A nanobody against a winged helix-turn-helix regulator

An arginine at the end of a helix is the landmark of this binding site, offering both a long side chain to lean against and a backbone open to hydrogen bonds. It belongs to a winged helix-turn-helix transcriptional regulator from Actinomycetes, possibly just one domain of it, and the binder is a 120-residue nanobody. All the structures and binding outcomes here come from computation, and none has been measured.

Target sequence: MYVYARVADHIAARIAAGELVPGSRLPGERDLAAEYGVALGTARRVIEELRDRGLVVTLPAKGTYVARPEDAA

Starting nanobody: QVQLQESGGGLVQAGGSLRLSCAASGSISLIYETGWYRQAPGKQRELLASIYRTGKITYADSVKDRFTISRDNAKNTVYLQINSLKPEDTAVYYCNSLIAARGEPARLYWGQGTQVTVSS

In silico complex, binder last:
């Protein structure tokens, strides 16, 4: 299992634990890389994976946040 | 307030097929993902397949050519079609889903499981 997929699963678990609610802001890729001890490119892949799952949405000028009921899949 | 219920298990001869269902009910605001797992006696629970909010699907290598996950969004139901069954597939099959109930943070919900028994 790829490192980026493991990190994405851990973030999903944090959502399941109530640590990140719908609409809350994800850390940017640099902060995410530092938090998980991964390269910047891996953190970018993590965010891409979370978007591909529909767990998060990225909006211009607003950043990346946990998907809400009103967000299109 | 939110419940998952598996169904469709049973006794089946080797080479047979079953369709398992995972129905979510209650005050559901958003379903982020659903996974199917199994646990055989004396073994650890293993992930078989996942379906995500976008429709992205992943399978474990061990089952990717025999199992098919699908979803009916109108019914909040996820299916697992399990084909070419072998005695080694005998296990309790579970679903879980990451669901935000209305007005609440998301949580991981588990069904109670459905037994699949494959006879030789």
């Amino acid at each position: 299992m790829y490192v980026y997929a493991r990190v994405a699963d851990h973030i999903a678990a944090r959502i399941a634990a109530g640590e990140l609610v719908p609409g809350s802001r994800l850390p940017g890729e640099r902060d995410l890389a530092a938090e998980y001890g991964v390269a910047l490119g891996t953190a970018r892949r993590v965010i891409e994976e979370l978007r591909d799952r529909g767990l998060v949405v990225t909006l211009p000028a607003k950043g990346t946040y946990v998907a809400r009921p009103e967000d299109a899949a | 307030q939110v419940q998952l219920q598996e169904s469709g298990g049973g006794l089946v001869q080797a080479g047979g097929s079953l369709r398992l269902s995972c129905a979510a009910s209650g005050s559901i605001s958003l379903i982020y993902e659903t996974g199917w797992y199994r646990q055989a006696p004396g073994k650890q629970r293993e992930l078989l397949a996942s379906i995500y909010r976008t429709g992205k699907i992943t399978y474990a290598d061990s089952v990717k050519d025999r199992f098919t996950i699908s979803r009916d969004n109108a019914k909040n139901t996820v299916y697992l079609q399990i084909n070419s069954l072998k005695p080694e597939d005998t296990a309790v099959y579970y679903c879980n889903s990451l669901i935000a109930a209305r007005g609440e943070p998301a949580r991981l919900y588990w069904g109670q499981g459905t037994q699949v028994t494959v006879s030789s």

Numbering runs sequentially along each chain and follows no antibody scheme. The landmark is target R53, and the nanobody happens to have an R53 of its own. At the start, the binder's CDR2 loop meets the helix end around target R53, CDR1 lies against target L55 and the stretch from V66 to P69, and CDR3 reaches target A16 and V21. Every mutation is in the binder, and each variant is made from and compared with the current lead, initially the starting nanobody.

Is Y32->Q predicted to compromise binding? Result: Yes, severely. In CDR1, Y32 rests against target L55, V66 and A67 and hydrogen bonds to the A67 backbone. With glutamine, the model cannot place the binder reliably. Glutamine can still form hydrogen bonds, but probably lacks the broad surface this hydrophobic patch needs.

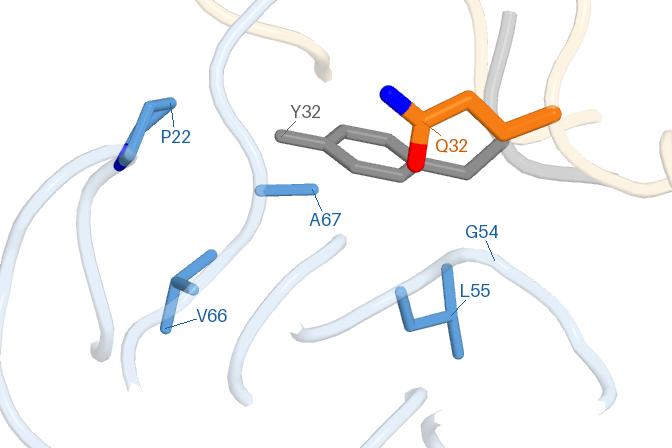
Y32->Q near target L55, V66 and A67, with the old side chain gray, the new one orange and the target's residues blue. Dashes in these pictures mark polar contacts in a single prediction; the text counts only contacts that most of the models share.

Would the E33->F/L98->V variant hurt the binder's grip on the target? Result: Yes, the predicted grip is far weaker. E33 in CDR1 only grazes target A12, and phenylalanine finds no stable contact. In CDR3, valine keeps the contact L98 has with target A16, while binder S29 settles against target P69. These small shifts do not explain so large a loss, and either mutation could be responsible.

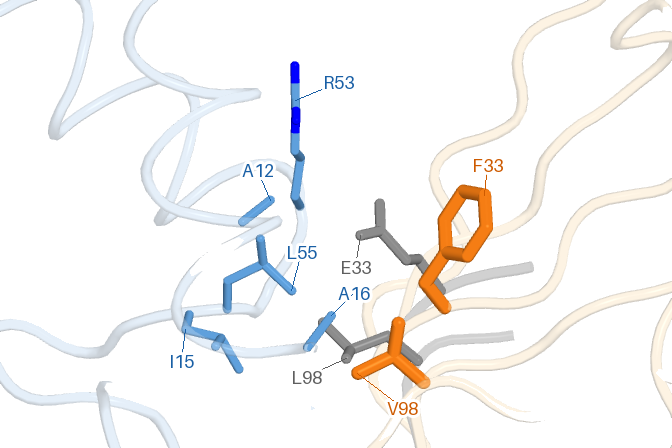
E33->F/L98->V with target A12, I15, A16, R53 and L55.

Would S29->T/T54->K strengthen the grip? Result: No, modelled binding falls sharply. S29 in CDR1 merely brushes target P69, but T54 in CDR2 nestles against target D52 and R53 and hydrogen bonds to both backbones. The variant has no dependable binding position. A long lysine may fit poorly where threonine sits so close, though it is not tested alone.

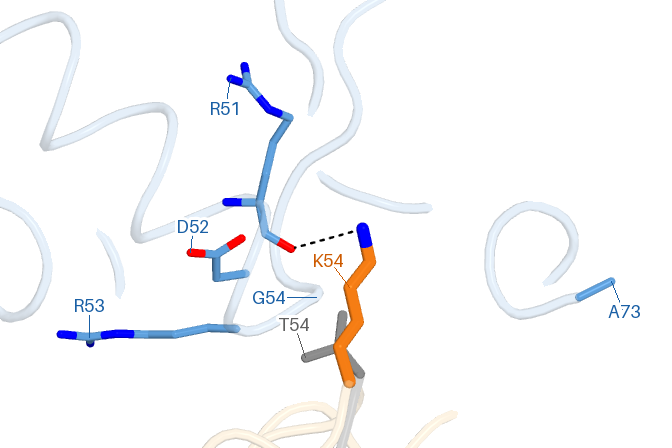
T54->K beside target D52, R53 and G54.

Does R107->L compromise binding? Result: Yes, predicted binding is much worse. This CDR3 residue makes only glancing contact with target A16, whether arginine or leucine, so the contacts leave the loss unexplained.

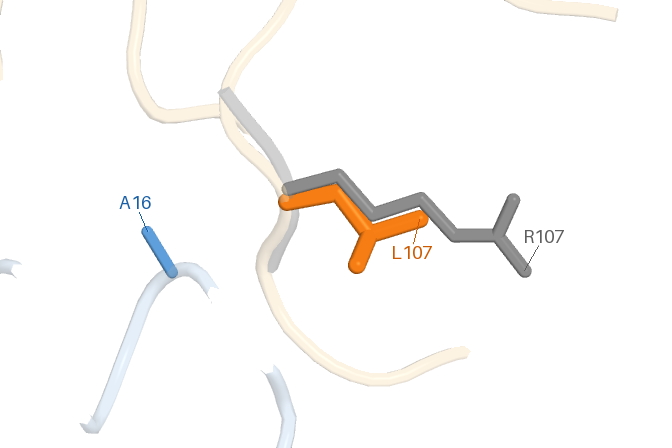
R107->L with target A16.

Would the L30->F variant hurt the grip? Result: Yes, it is expected to weaken binding greatly. L30 in CDR1 lies against target R68 and P69, and with phenylalanine no convincing complex emerges. Both side chains are hydrophobic, so the trouble is probably the size or shape of the rigid ring.

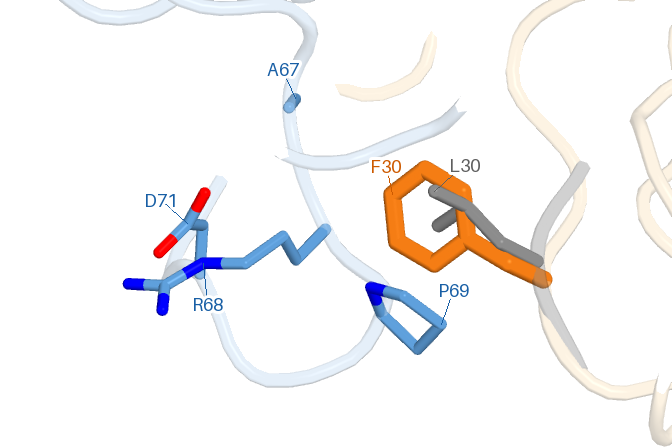
L30->F near target A67, R68, P69 and D71.

Would L30->Y strengthen how the binder holds the target? Result: No, the computed hold is far weaker. Leucine's fit against target R68 and P69 again gives way to an uncertain placement. Tyrosine's hydroxyl brings no rescue, which supports the idea that this spot suits a smaller, aliphatic side chain.

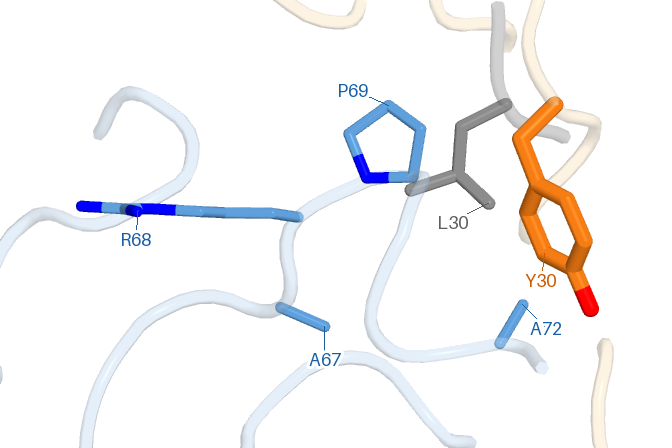
L30->Y near target A67, R68, P69 and A72.

Is binding compromised by L98->F/A106->Y? Result: Yes, heavily, according to the prediction. In CDR3, L98 leans on target A16, and A106 just skims target I15, A16 and G18. With both enlarged, the model finds no trustworthy arrangement. Two aromatic rings may crowd this helix end, but their effects cannot be separated.

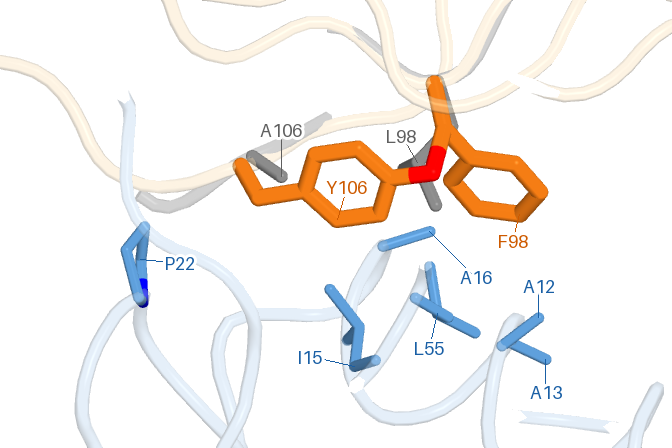
L98->F/A106->Y laid onto the earlier design's pose, with target A12, I15, A16 and P22.

Would the S29->G/Y52->I variant loosen the grip? Result: Yes, the modelled loss is large. S29 has little contact with target P69 to give up, whereas Y52 in CDR2 lies against target R53. The variant's position on the target is unresolved. Losing the ring is a plausible cause, although glycine could also make CDR1 too flexible.

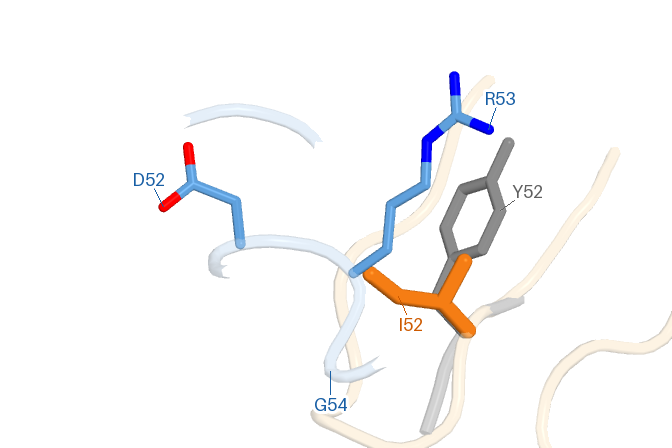
Y52->I laid onto the earlier design's pose, with target D52, R53 and G54.

Would Y32->N strengthen binding? Result: No, predicted binding drops steeply. Tyrosine's contacts with target L55, V66 and A67 are replaced by no reliable interface. Asparagine is polar like glutamine and shorter still, so it probably neither covers the patch nor reaches the A67 backbone.

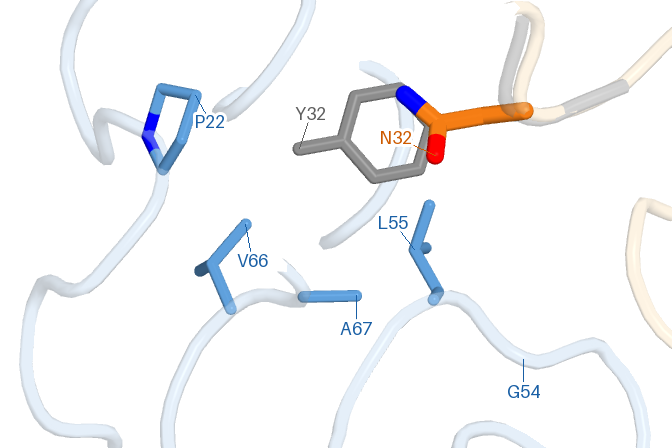
Y32->N laid onto the earlier design's pose, with target L55, V66 and A67.

Does Y52->S compromise binding? Result: Yes, computed binding is much poorer. Serine keeps a hydroxyl but removes the ring that meets target R53, and the model no longer settles on a complex. Aromatic faces pair well with arginine, and this single mutation suggests that the ring matters here.

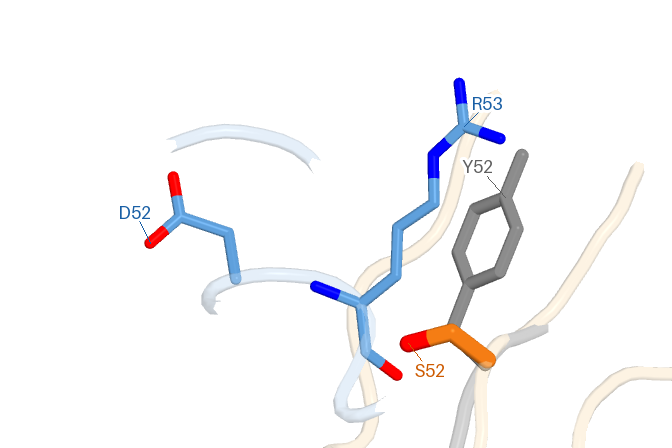
Y52->S laid onto the earlier design's pose, with target D52 and R53.

Would the Y52->E variant hurt the binder's hold? Result: Yes, it is predicted to weaken it badly. Glutamate could in principle form a salt bridge with target R53, yet swapping it for the tyrosine leaves the docking uncertain. Opposite charge seems no substitute for a ring, and the nearby acidic target residues E49 and D52 may also repel it.

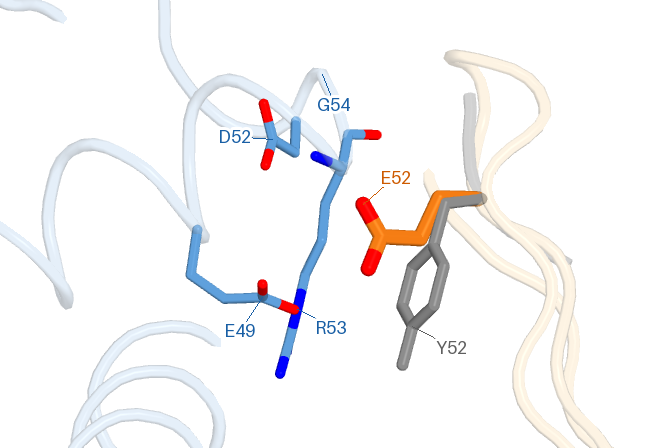
Y52->E laid onto the earlier design's pose, with target E49, D52 and R53.

Would E33->R tighten the grip? Result: No, the expected grip is far worse. E33 has only its faint contact with target A12, but with arginine the binder has no well-defined placement. That contact hardly explains the loss. One possibility is that a negative charge is useful near target R53, which would also fit the earlier variant containing F33.

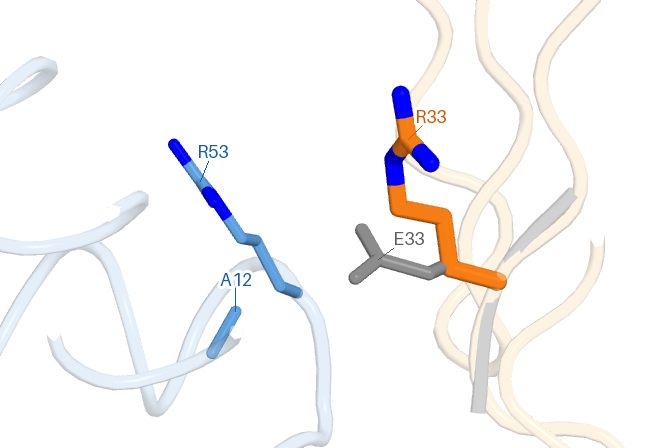
E33->R laid onto the earlier design's pose, with target A12 and R53.

Is Y32->V/P105->L expected to compromise binding? Result: Yes, by a wide margin. The pair replaces both the tyrosine on the target's L55 patch and the CDR3 proline touching target V21, and no credible complex results. Valine is hydrophobic but short, with no side-chain hydrogen bond to offer A67. The loss of proline may contribute too.

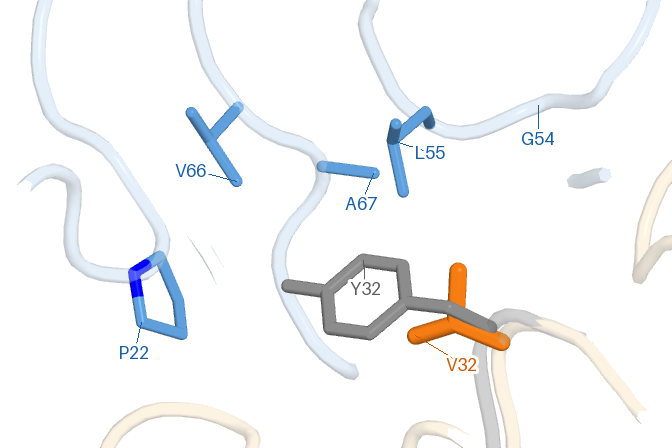
Y32->V laid onto the earlier design's pose, with target L55, V66 and A67.

Would the L30->T/L108->R variant hurt the grip? Result: Yes, modelled binding suffers greatly. L30 contacts target R68 and P69, while L108 in CDR3 contacts target A16. With both replaced, the binder's placement is in doubt. Each mutation trades hydrophobic surface for polarity, so either could be costly.

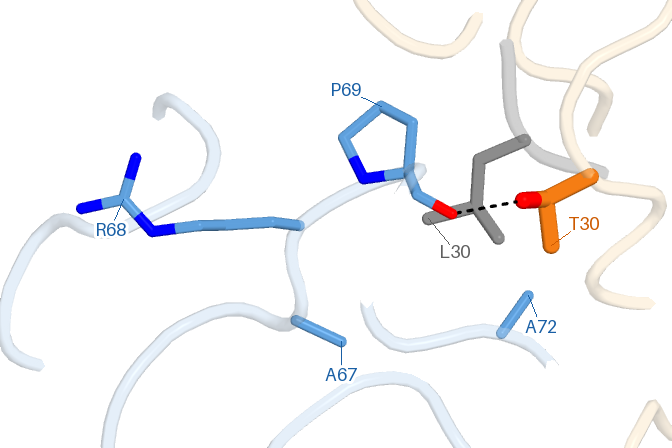
L30->T near target A67, R68, P69 and A72.

Would A106->P strengthen how the binder grips the target? Result: Yes, it strengthens predicted binding, and the variant becomes the current lead. Where alanine only skims target I15, A16 and G18, proline sits against I15 and P22. The binder's neighboring P105 loses its contact with target V21, yet the trade is favorable. Proline's ring probably fills this nonpolar spot better, and may also steady CDR3.

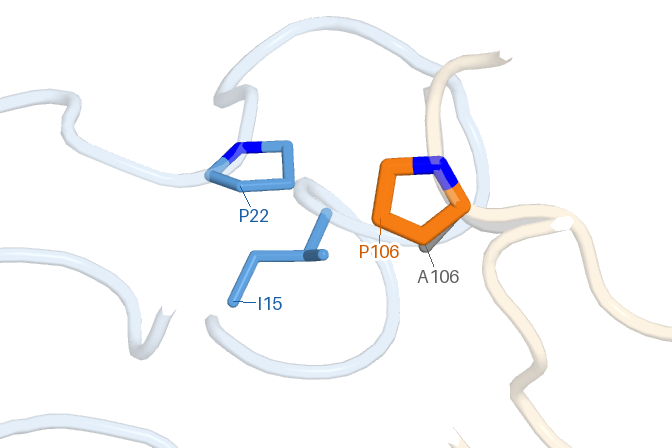
A106->P with target I15 and P22.

Does L30->I/P106->I compromise binding? Result: No, computed binding improves, and both mutations are carried forward in the current lead. I30 keeps leucine's contacts with target R68 and P69. I106 retains target I15 and P22, adds L20 and V21, and forms a backbone-to-backbone hydrogen bond with L20. Binder A100 also comes to rest on target P22.

Unlike proline, isoleucine has a backbone NH to donate, and its branched side chain suits a hydrophobic loop. The new contacts point toward position 106, but the mutations arrive together, so neither can be given the credit alone.

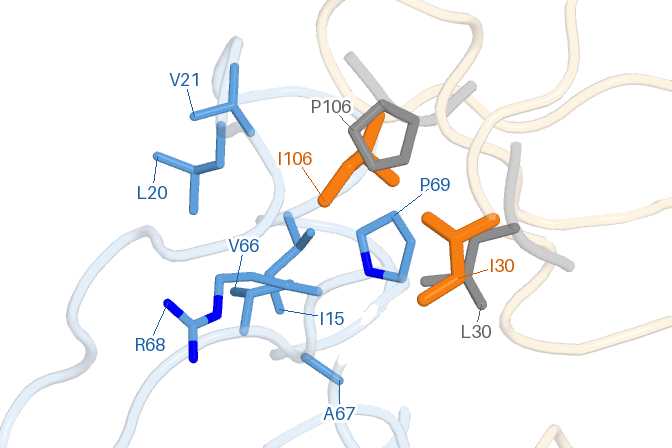
L30->I/P106->I with target I15, L20, V21, R68 and P69.

Would the P105->L/I106->A variant hurt the binder's grip? Result: Yes, the predicted grip is much weaker. In the current lead, P105 touches target E19, and leucine shifts to target L20 and V21. Alanine at 106 gives up isoleucine's close fit and the backbone hydrogen bond, only brushing target A16 and L20. Hydrophobic bulk one position over apparently does not compensate, though removing the proline may carry its own cost.

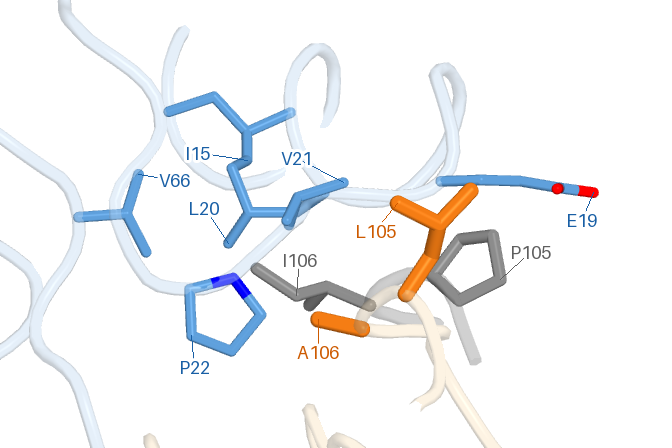
P105->L/I106->A with target I15, E19, L20, V21 and P22.

Would Y32->G strengthen binding? Result: No, modelled binding is far worse. Glycine removes the side chain that covers target L55, V66 and A67, and the model cannot dock the variant with any certainty. Even with its revised CDR3, the binder seems to depend on this tyrosine.

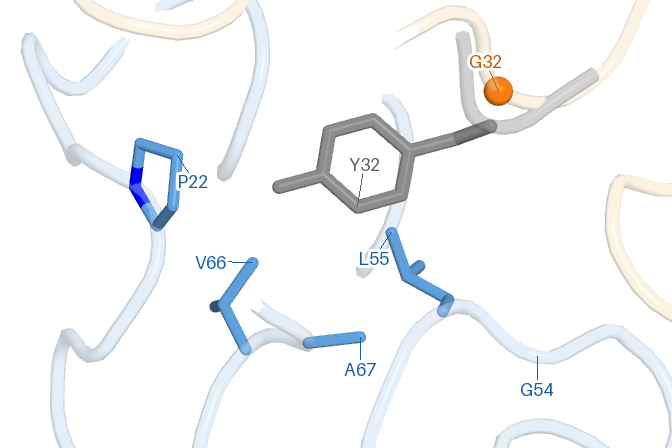
Y32->G laid onto the earlier design's pose, with target L55, V66 and A67.

The best design overall carries L30->I/A106->I relative to the start. It is predicted to bind far better than the starting nanobody, and its interface is modelled with confidence.

Final nanobody: QVQLQESGGGLVQAGGSLRLSCAASGSISIIYETGWYRQAPGKQRELLASIYRTGKITYADSVKDRFTISRDNAKNTVYLQINSLKPEDTAVYYCNSLIAARGEPIRLYWGQGTQVTVSS

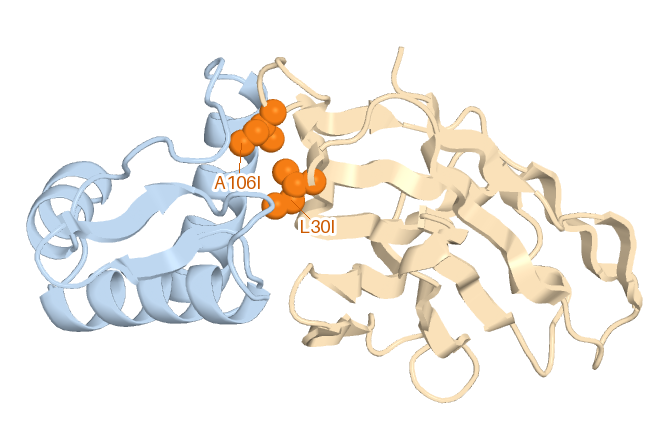
The final complex, with the target pale blue, the binder pale orange and the side chains that differ from the start as orange spheres.

For this target, the predictions favor a tyrosine at binder position 32, covering target L55, V66 and A67 and hydrogen bonding to the A67 backbone, and another at 52 against target R53. They favor a medium-sized aliphatic side chain, leucine or isoleucine, at 30 against target R68 and P69. At 106 they favor more nonpolar surface than alanine provides. Proline helps, and the best design uses isoleucine to meet target I15, L20, V21 and P22, with a backbone hydrogen bond to L20.

The best design also keeps the polar network of CDR2. Binder R53, never mutated, hydrogen bonds to the backbone of target R53, G54 and D71, binder T54 does so with target D52 and R53, and binder K56 forms a salt bridge with target E49. In CDR3, L98, A100 and P105 rest on target A16, P22 and E19 respectively.

The predictions argue against small or polar replacements for either tyrosine, and against aromatic rings at 30. Mutations at 54, 98, 105 and 108 fare poorly too, though only ever in pairs. Binder E33 and R107 are best left as they are: both make little contact with the target, yet a single mutation at either sharply lowers predicted binding.